# Side-chain changes in a nanobody against a Salinibacter ruber CRP-like protein

The site on this CRP-like cAMP-binding protein from Salinibacter ruber poses a mixed chemical problem. Nonpolar side chains lie beside acidic ones and exposed backbone, so a binder must cover a greasy surface without leaving polar groups buried and unpaired.

Target sequence: MTERLARYLVEQVPTVLDNPPTVLTVELDIPKSVLAAELGTVPETLSRALRTLQDKDLIRTEDADIVLTDVRGLRHLVDSA

Starting nanobody (VHH): QVQLQESGGGLVQAGGSLRLSCATSTHIFSLKAVAWFRQAPGKEREFVAVLIIKIRYTDYANSVKNRFTISRDNAKNTVYLQMNSLKPEDTAVYYCAAARQGISTYDEEEFDNWGQGTQVTVSS

In silico complex, binder last:
Amino acid sequence: MTERLARYLVEQVPTVLDNPPTVLTVELDIPKSVLAAELGTVPETLSRALRTLQDKDLIRTEDADIVLTDVRGLRHLVDSA
Amino acid sequence: QVQLQESGGGLVQAGGSLRLSCATSTHIFSLKAVAWFRQAPGKEREFVAVLIIKIRYTDYANSVKNRFTISRDNAKNTVYLQMNSLKPEDTAVYYCAAARQGISTYDEEEFDNWGQGTQVTVSS
């Protein structure tokens, strides 16, 4: 689940940003419960995956948004899986 | 098909300000990017500013940096271009453009939907 969440977040960064800022904000246009369903999981499992990425200093949650604090680290996580 | 409608163009003196609006016919989160382009008489259409919808990221052509600001109002499905410190060389038809797929460049070929354009004339 953590890898699937990281892949979802990285996929929001368009390729025109080959060298993106270290910190980017992903705006969620859907509730986290709907995001969990789209990722094939339940809200509790999504919350644990968010906490795991946050504990690795890869993201931070702010209200309805997910702040990518280390886009390069997220991409590395996705690529090494 | 996404319909785009520009408004807010007009005549303004150098040093003045204008705000352009681009109303979209769809929810703004269904788009990947919205950009402004401009075409001065006798010139090719050039990139002005872009807003990447999901990541709240904006970028600008060097000629307008720190003078123009692109923004949006999600409730109104509208994108704005605030133009400050206007110069005669900013005189052009301004076009709103949208991409429904991810973009790799700011070239106009990346954008699959376009408005009709709105004239901005900056007098000296």
């Amino acid at each position: 689940m953590t890898e699937r969440l990281a892949r979802y977040l990285v996929e929001q960064v368009p390729t025109v940003l080959d060298n993106p800022p270290t910190v980017l904000t992903v705006e969620l246009d859907i509730p986290k419960s709907v995001l969990a369903a789209e990722l094939g999981t339940v809200p509790e499992t999504l919350s644990r995956a968010l906490r795991t990425l946050q504990d690795k200093d890869l993201i931070r949650t702010e209200d309805a948004d997910i702040v990518l604090t280390d886009v390069r680290g997220l991409r590395h996580l996705v690529d090494s899986a | 098909q996404v319909q785009l409608q520009e408004s807010g163009g007009g005549l303004v003196q150098a040093g003045g300000s204008l705000r352009l609006s681009c109303a979209t016919s769809t929810h703004i989160f269904s788009l990947k990017a919205v950009a402004w382009f401009r075409q001065a008489p006798g010139k090719e259409r050039e990139f002005v500013a872009v807003l990447i919808i999901k990541i709240r990221y904006t970028d600008y052509a060097n000629s307008v940096k720190n003078r123009f600001t692109i923004s949006r109002d999600n409730a109104k499905n509208t994108v704005y271009l605030q133009m400050n410190s206007l110069k005669p060389e900013d005189t052009a038809v301004y076009y709103c453009a949208a991409a429904r797929q991810g973009i790799s460049t700011y070239d106009e070929e990346e954008f699959d939907n376009w408005g009709q354009g709105t004239q901005v004339t900056v007098s000296s």

All structures, and all judgments of whether a change strengthens, weakens or preserves binding, are computed rather than measured. Numbering is sequential along each chain and follows no antibody scheme.

At the start, binder I52, I55 and Y57 in CDR2 cover a patch around target P14, L17 and L24. Binder K54, R56 and framework R72 form salt bridges among target E27, D29 and D65, while CDR3 meets target T15 and V16. Each mutant is built on and compared with the baseline, the best design so far.

## 1. K54E/I55Y

In models of the complex, the K54E/I55Y mutant binds far less favorably than the baseline. In CDR2, binder K54 pairs with target D29, and I55 rests against target Q12, V13, P14 and L24. The mutant has no reliable placement, but glutamate may repel D29, and tyrosine may be too large for the isoleucine's space.

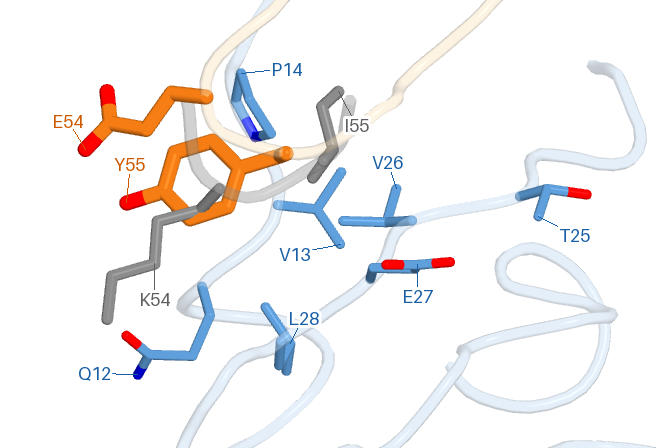
I55Y and K54E, with old side chains gray, new ones orange, and target Q12, V13, P14 and T25 to L28 blue. These views use one predicted model apiece and draw its polar contacts as dashes; the text counts only contacts that most of the models share.

## 2. F29H/K54L/I103H

For F29H/K54L/I103H, the predicted outcome is a loss of affinity. Binder F29 in CDR1 lies against target E27 and D29, and I103 in CDR3 against target V16. Histidine makes both positions more polar, while leucine cannot form the salt bridge of K54. The new geometry is uncertain, and the three effects cannot be separated.

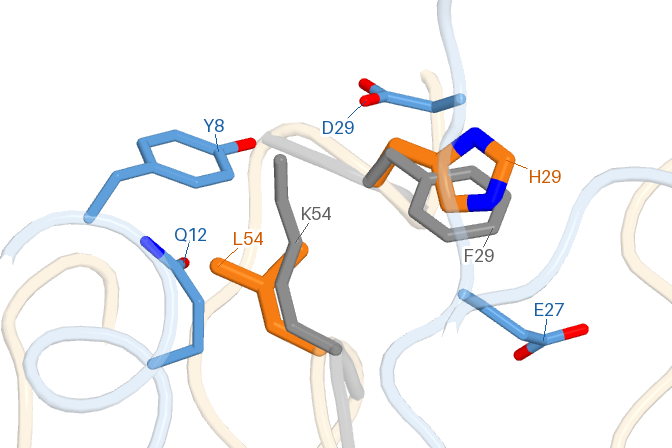
K54L and F29H, laid onto the earlier design's pose, with target Y8, Q12, E27 and D29.

## 3. I52F/I55V

Against the baseline, I52F/I55V likely wins on predicted binding, and both changes are carried forward. Binder I52 contacts only target P14, whereas F52 also reaches V16. Binder V55 keeps target Q12, P14 and L24 and exchanges V13 for V26. Its neighbor R56 gains a backbone hydrogen bond with target T25. A broader ring beside a smaller branched residue may seat CDR2 better against the target strand, though neither change is tested alone.

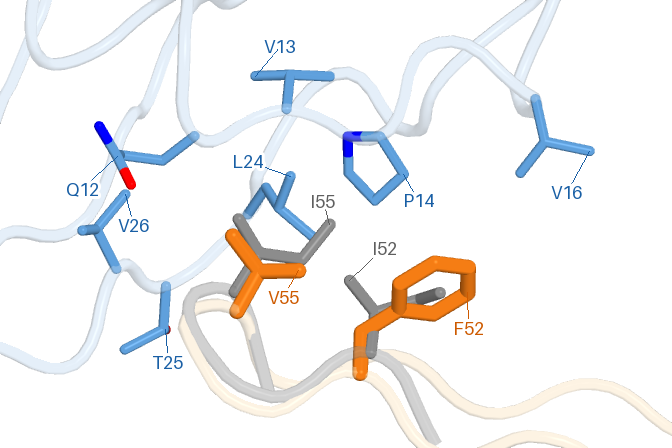
I55V and I52F with target Q12, V13, P14, V16, L24, T25 and V26.

## 4. F52Y/K54R/S104E

With F52Y/K54R/S104E, the binder is predicted to rank far below the baseline, and no dependable complex emerges. Tyrosine adds a hydroxyl to the ring covering target P14 and V16. Glutamate puts a charge where binder S104 now only grazes target T15 and V16. Either group could be costly to bury. Arginine preserves the positive charge near target D29, but its contribution here is unknown.

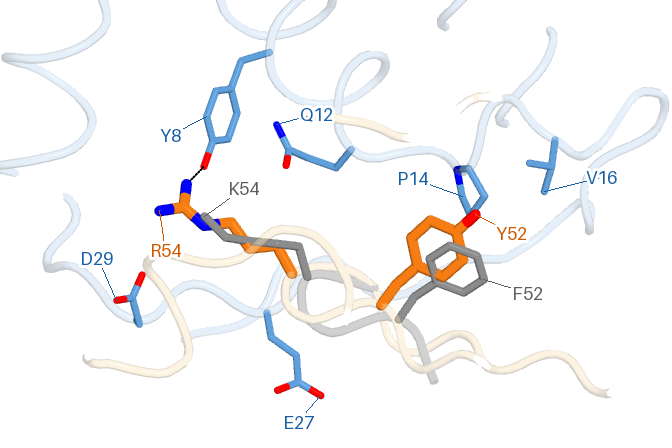
K54R and F52Y with target Y8, Q12, P14, V16, E27 and D29.

## 5. F52S/I103E

The modelled F52S/I103E mutant binds much less favorably than the baseline. Serine removes the ring that covers target P14 and V16. Binder I103 hydrogen-bonds through its backbone to target T15 and V16, which glutamate could also do, but only by bringing a charge to a nonpolar surface. Lost hydrophobic cover is a plausible cause, although the mutant cannot be placed reliably.

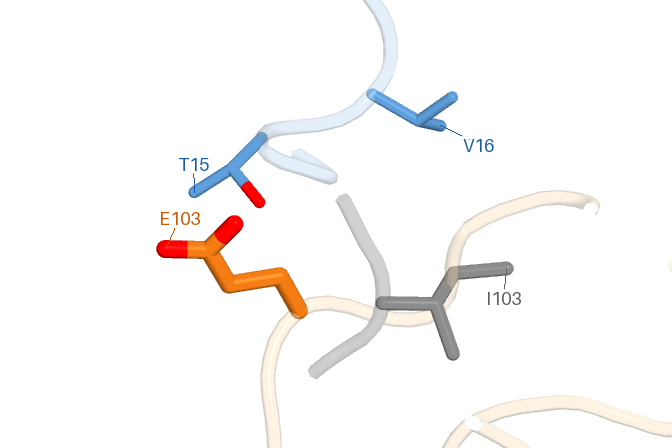
I103E, laid onto the earlier design's pose, with target T15 and V16.

## 6. F29D/I103R/Y106L

The prediction for F29D/I103R/Y106L is a large loss of affinity. Binder F29 touches target D29, so aspartate there would bring like charges together. In CDR3, arginine adds a charge beside target V16, and leucine removes the Y106 ring that leans on the same valine. Without a trustworthy structure, each remains only a possible cause.

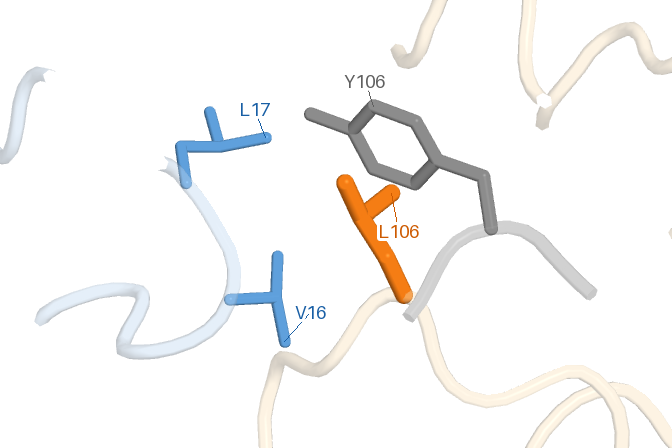
Y106L with target V16 and L17.

## 7. R56Q/S104G/Y106W

R56Q/S104G/Y106W is expected to lose heavily to the baseline on binding. Binder R56 forms salt bridges with target E27 and D65. Q56 keeps the backbone bond to target T25 and hydrogen-bonds to E27, but both bridges disappear. Binder G104 still brushes target V16, and W106 still rests on it. The lost charge pairing is the most visible explanation, though the CDR3 changes may contribute.

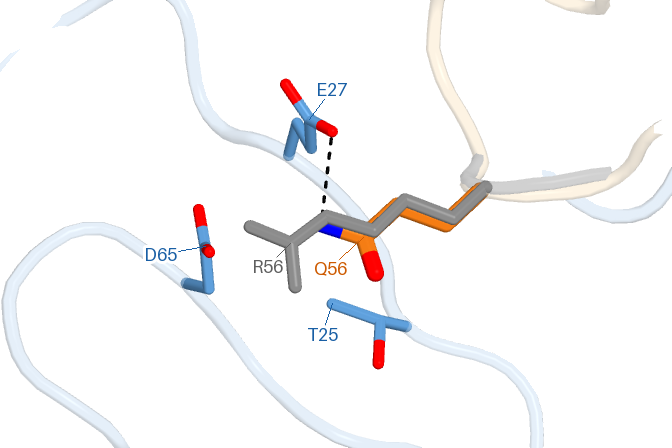
R56Q with target T25, E27 and D65.

## 8. K32L/R56H

With K32L/R56H, predicted binding falls far below the baseline, and the binder's position is unresolved. Binder K32 in CDR1 has no persistent target contact, which points toward position 56. Histidine is shorter than arginine and mostly neutral, so it probably cannot replace the bridges to target E27 and D65.

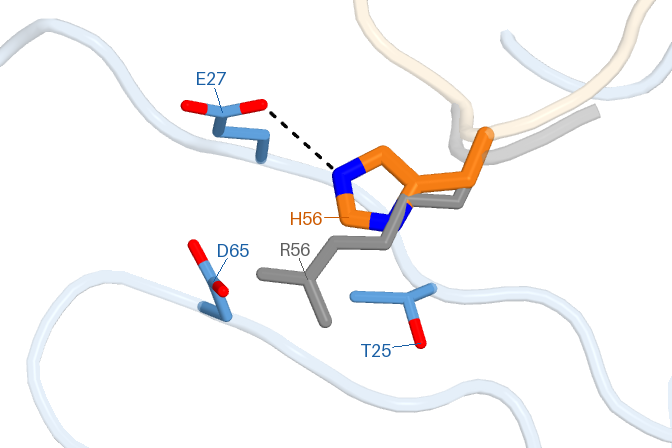
R56H with target T25, E27 and D65.

## 9. K54R/F111Y

In the computed complex, K54R/F111Y binds more favorably than the baseline, and both changes are kept. Binder R54 retains the backbone hydrogen bond with target E27 but loses the salt bridge to target D29. Position 111 in CDR3 has no lasting contact before or after. The contacts do not explain the gain, but the result suggests that K54R alone does not account for mutant 4.

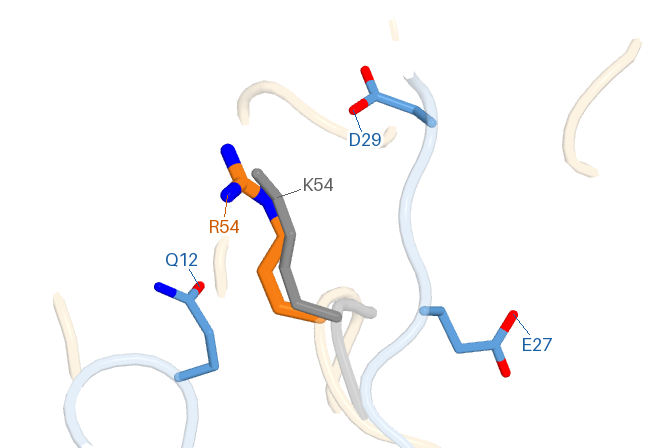
K54R with target Q12, E27 and D29.

## 10. V55G/Y57D

For V55G/Y57D, a large drop in affinity is predicted. Binder V55 sits against target Q12, P14, L24 and V26, and Y57 covers target L17, P21 and L24. Glycine removes one side chain and loosens the backbone, while aspartate offers a charge to a nonpolar patch. No convincing complex forms, plausibly because much of the CDR2 packing is gone.

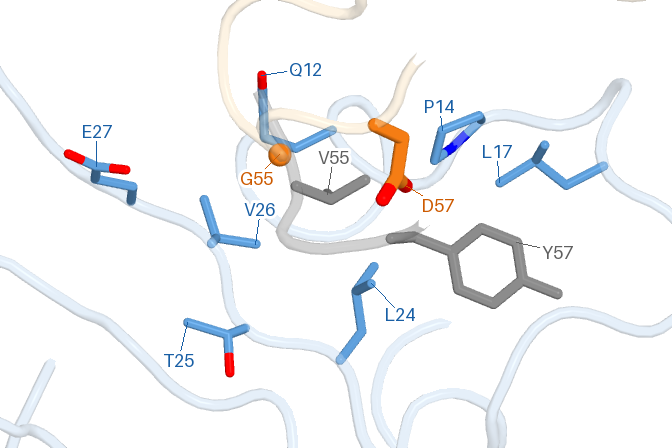
V55G and Y57D with target Q12, P14, L17 and L24 to E27.

## 11. Y57F/I103L

Against the baseline, Y57F/I103L likely loses on computed binding. Binder F57 covers target L17, P21 and L24 as tyrosine does. L103 preserves the backbone bonds to target T15 and V16, along with the packing against V16. These unchanged contacts leave the loss unexplained, so conservative substitutions cannot be assumed neutral.

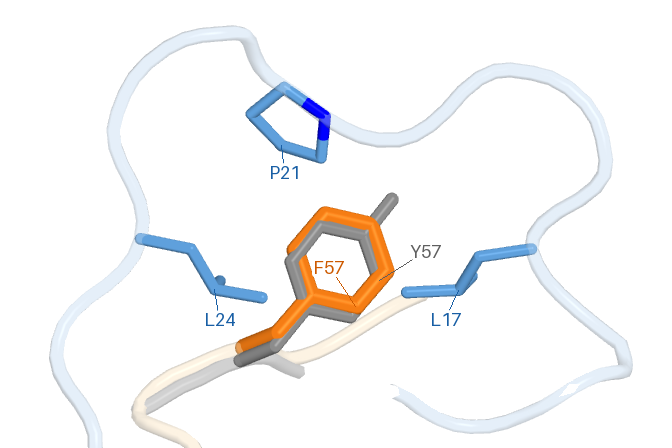
Y57F with target L17, P21 and L24.

## 12. R56P/S104T

With R56P/S104T, the binder is expected to rank far below the baseline, and its placement is uncertain. Proline has neither the charge that binder R56 presents to target E27 and D65 nor a backbone NH, so it may also disrupt pairing with target T25. Threonine adds a methyl group at the lightly engaged position 104, probably a smaller disturbance.

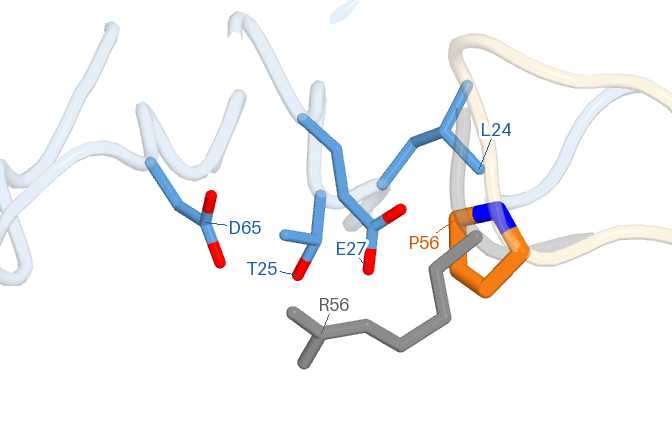
R56P with target L24, T25, E27 and D65.

## 13. F52N/S104D

As modelled, F52N/S104D binds far less favorably than the baseline and has no well-defined complex. Asparagine puts a small polar amide where binder F52 covers target P14 and V16, and aspartate brings a charge near target T15 and V16. As in mutants 4 and 5, a more polar residue 52 accompanies the loss, though always alongside other changes.

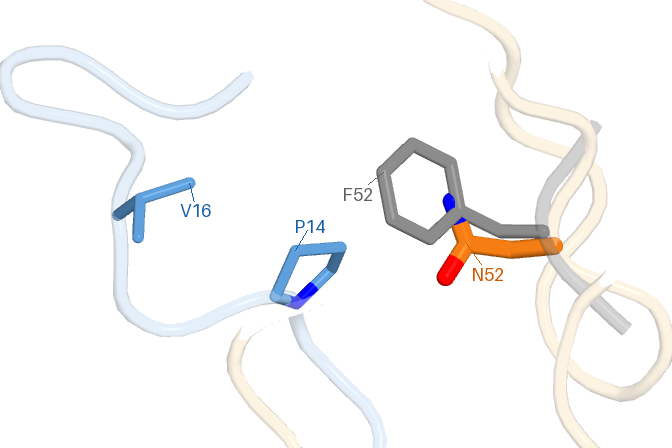
F52N with target P14 and V16.

## 14. S104K/Y106E

The computed outcome of S104K/Y106E is a large loss of affinity. Binder Y106 rests on target V16, with S104 nearby, but neither charged replacement holds a contact. The nanobody shifts: its F52 leaves target V16, and its F29 moves from target E27 and D29 to P31. Binder R54 gains hydrogen bonds to target Y8 and the D29 backbone, which apparently do not compensate for the lost packing.

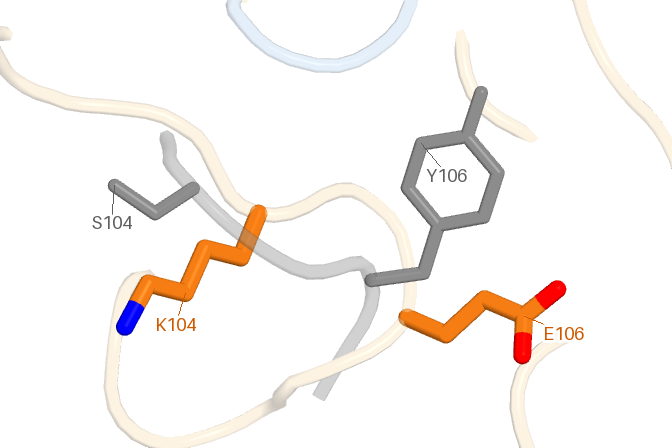
S104K and Y106E, with the old binder laid onto the new pose and no target residue near enough to draw.

## 15. I53T/Q101E/G102Q

I53T/Q101E/G102Q is predicted to beat the baseline on binding, and all three changes are carried forward. Binder G102 in CDR3 has no stable contact, whereas Q102 hydrogen-bonds to the backbone of target E11, V13 and T15 and lies against T15. Binder R54 also gains a hydrogen bond to target Q12.

Binder residue 53 still only skims target E27, and residue 101 remains unengaged. The Q102 amide, which can both donate and accept hydrogen bonds, is a plausible source of the gain, but no mutant isolates it.

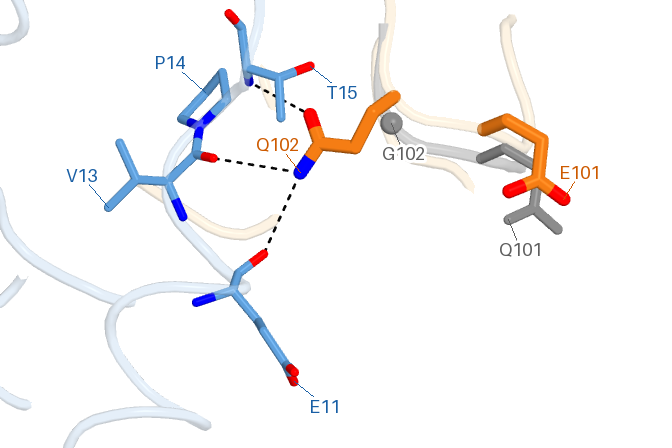
G102Q and Q101E with target E11, V13, P14 and T15.

## 16. T105S/E110Q

With T105S/E110Q, the binder ranks about level with the baseline in predicted binding, and neither change is kept. In CDR3, residue 105 grazes target V16 as either threonine or serine, and residue 110 has no regular partner in either form. Their peripheral location may explain the tolerance.

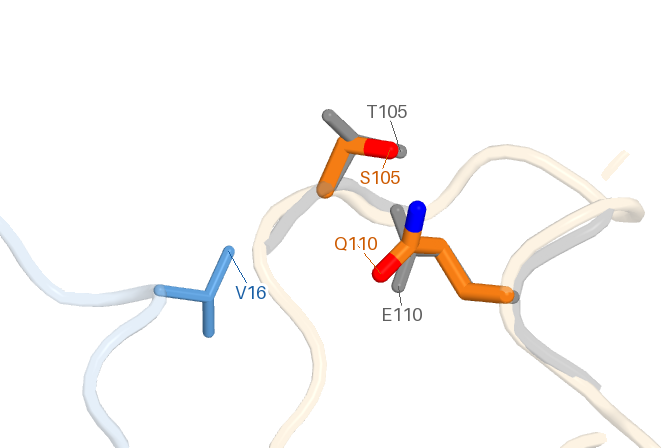
T105S and E110Q with target V16.

## 17. I28L/S30D/K32R

In models of the complex, I28L/S30D/K32R binds about as favorably as the baseline, which is retained. None of the original CDR1 residues at these positions holds a target contact, nor do L28 and D30. Binder R32 gains a salt bridge to target E11 and a hydrogen bond to its backbone. The cost of desolvating and ordering the arginine may offset these bonds.

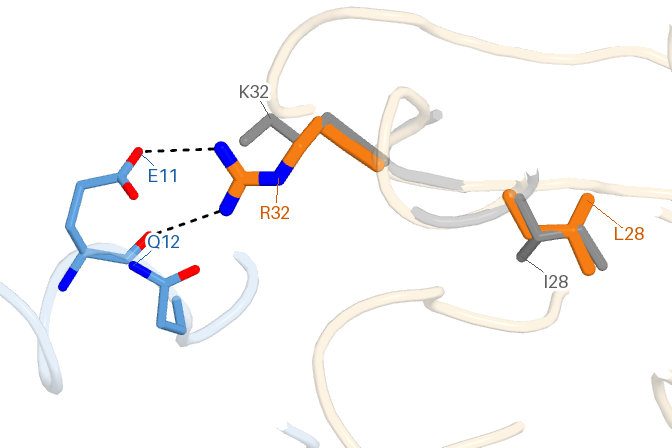
K32R and I28L with target E11 and Q12.

## 18. F29L/Y106F

For F29L/Y106F, the predicted outcome is reduced affinity. Binder L29 keeps target D29 but no longer reaches E27. Binder F106 still meets target V16, while Q102 loses its packing against target T15. Thinner packing in both loops may explain the loss, which cannot be assigned to either change.

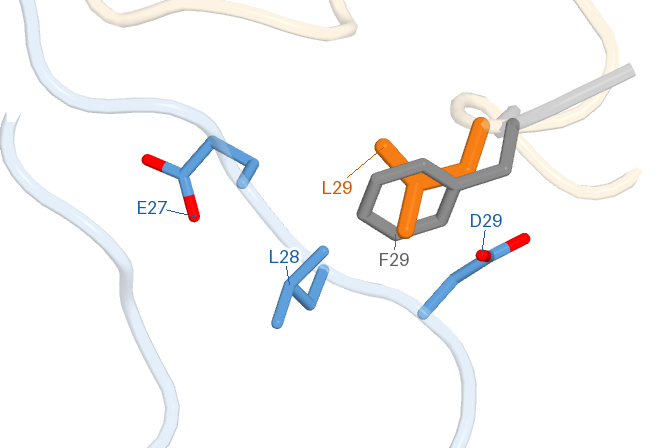
F29L with target E27, L28 and D29.

## The final design and what the predictions favor

The best design is mutant 15, which carries I52F/I53T/K54R/I55V/Q101E/G102Q/F111Y. It is predicted to bind far better than the starting nanobody, with moderate confidence in the modelled interface.

Final sequence: QVQLQESGGGLVQAGGSLRLSCATSTHIFSLKAVAWFRQAPGKEREFVAVLFTRVRYTDYANSVKNRFTISRDNAKNTVYLQMNSLKPEDTAVYYCAAAREQISTYDEEEYDNWGQGTQVTVSS

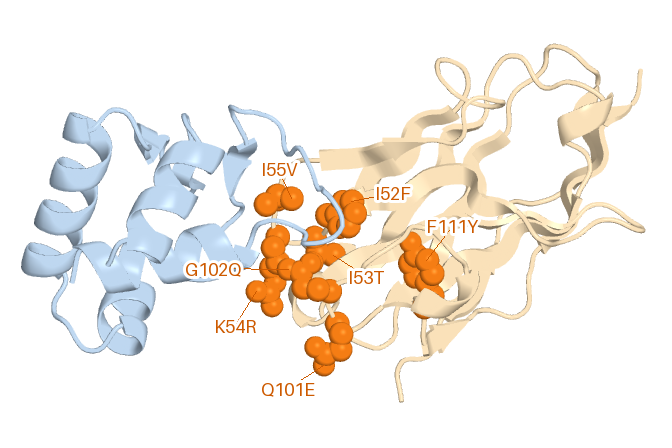
The final complex, with the target pale blue, the binder pale orange and side chains that differ from the start as orange spheres.

Because every mutant combines changes, preferences at single positions are inferences. Over the nonpolar patch, the predictions favor binder F52 on target P14 and V16, a compact V55 against target L24 and V26, and Y57 on target L17 and P21. Binder I103 and Y106 complete the cover of target V16, and the ring of binder F29 lies over target E27 and D29.

For the polar groups, they favor arginine at binder position 56, bridging target E27 and D65, with framework R72 also pairing with E27. Backbone hydrogen bonds from binder R54, R56 and I103 hold the loops along the target, and glutamine at 102 engages the exposed target backbone.

The predictions disfavor removing the charge at binder position 56, placing acids at 29 or 54, and introducing charged or small polar residues over the nonpolar patch, including charges at 103, 104 and 106. Even mild substitutions among the packing residues can carry a predicted cost, whereas peripheral positions such as 28, 30, 105 and 110 appear to leave room for variation.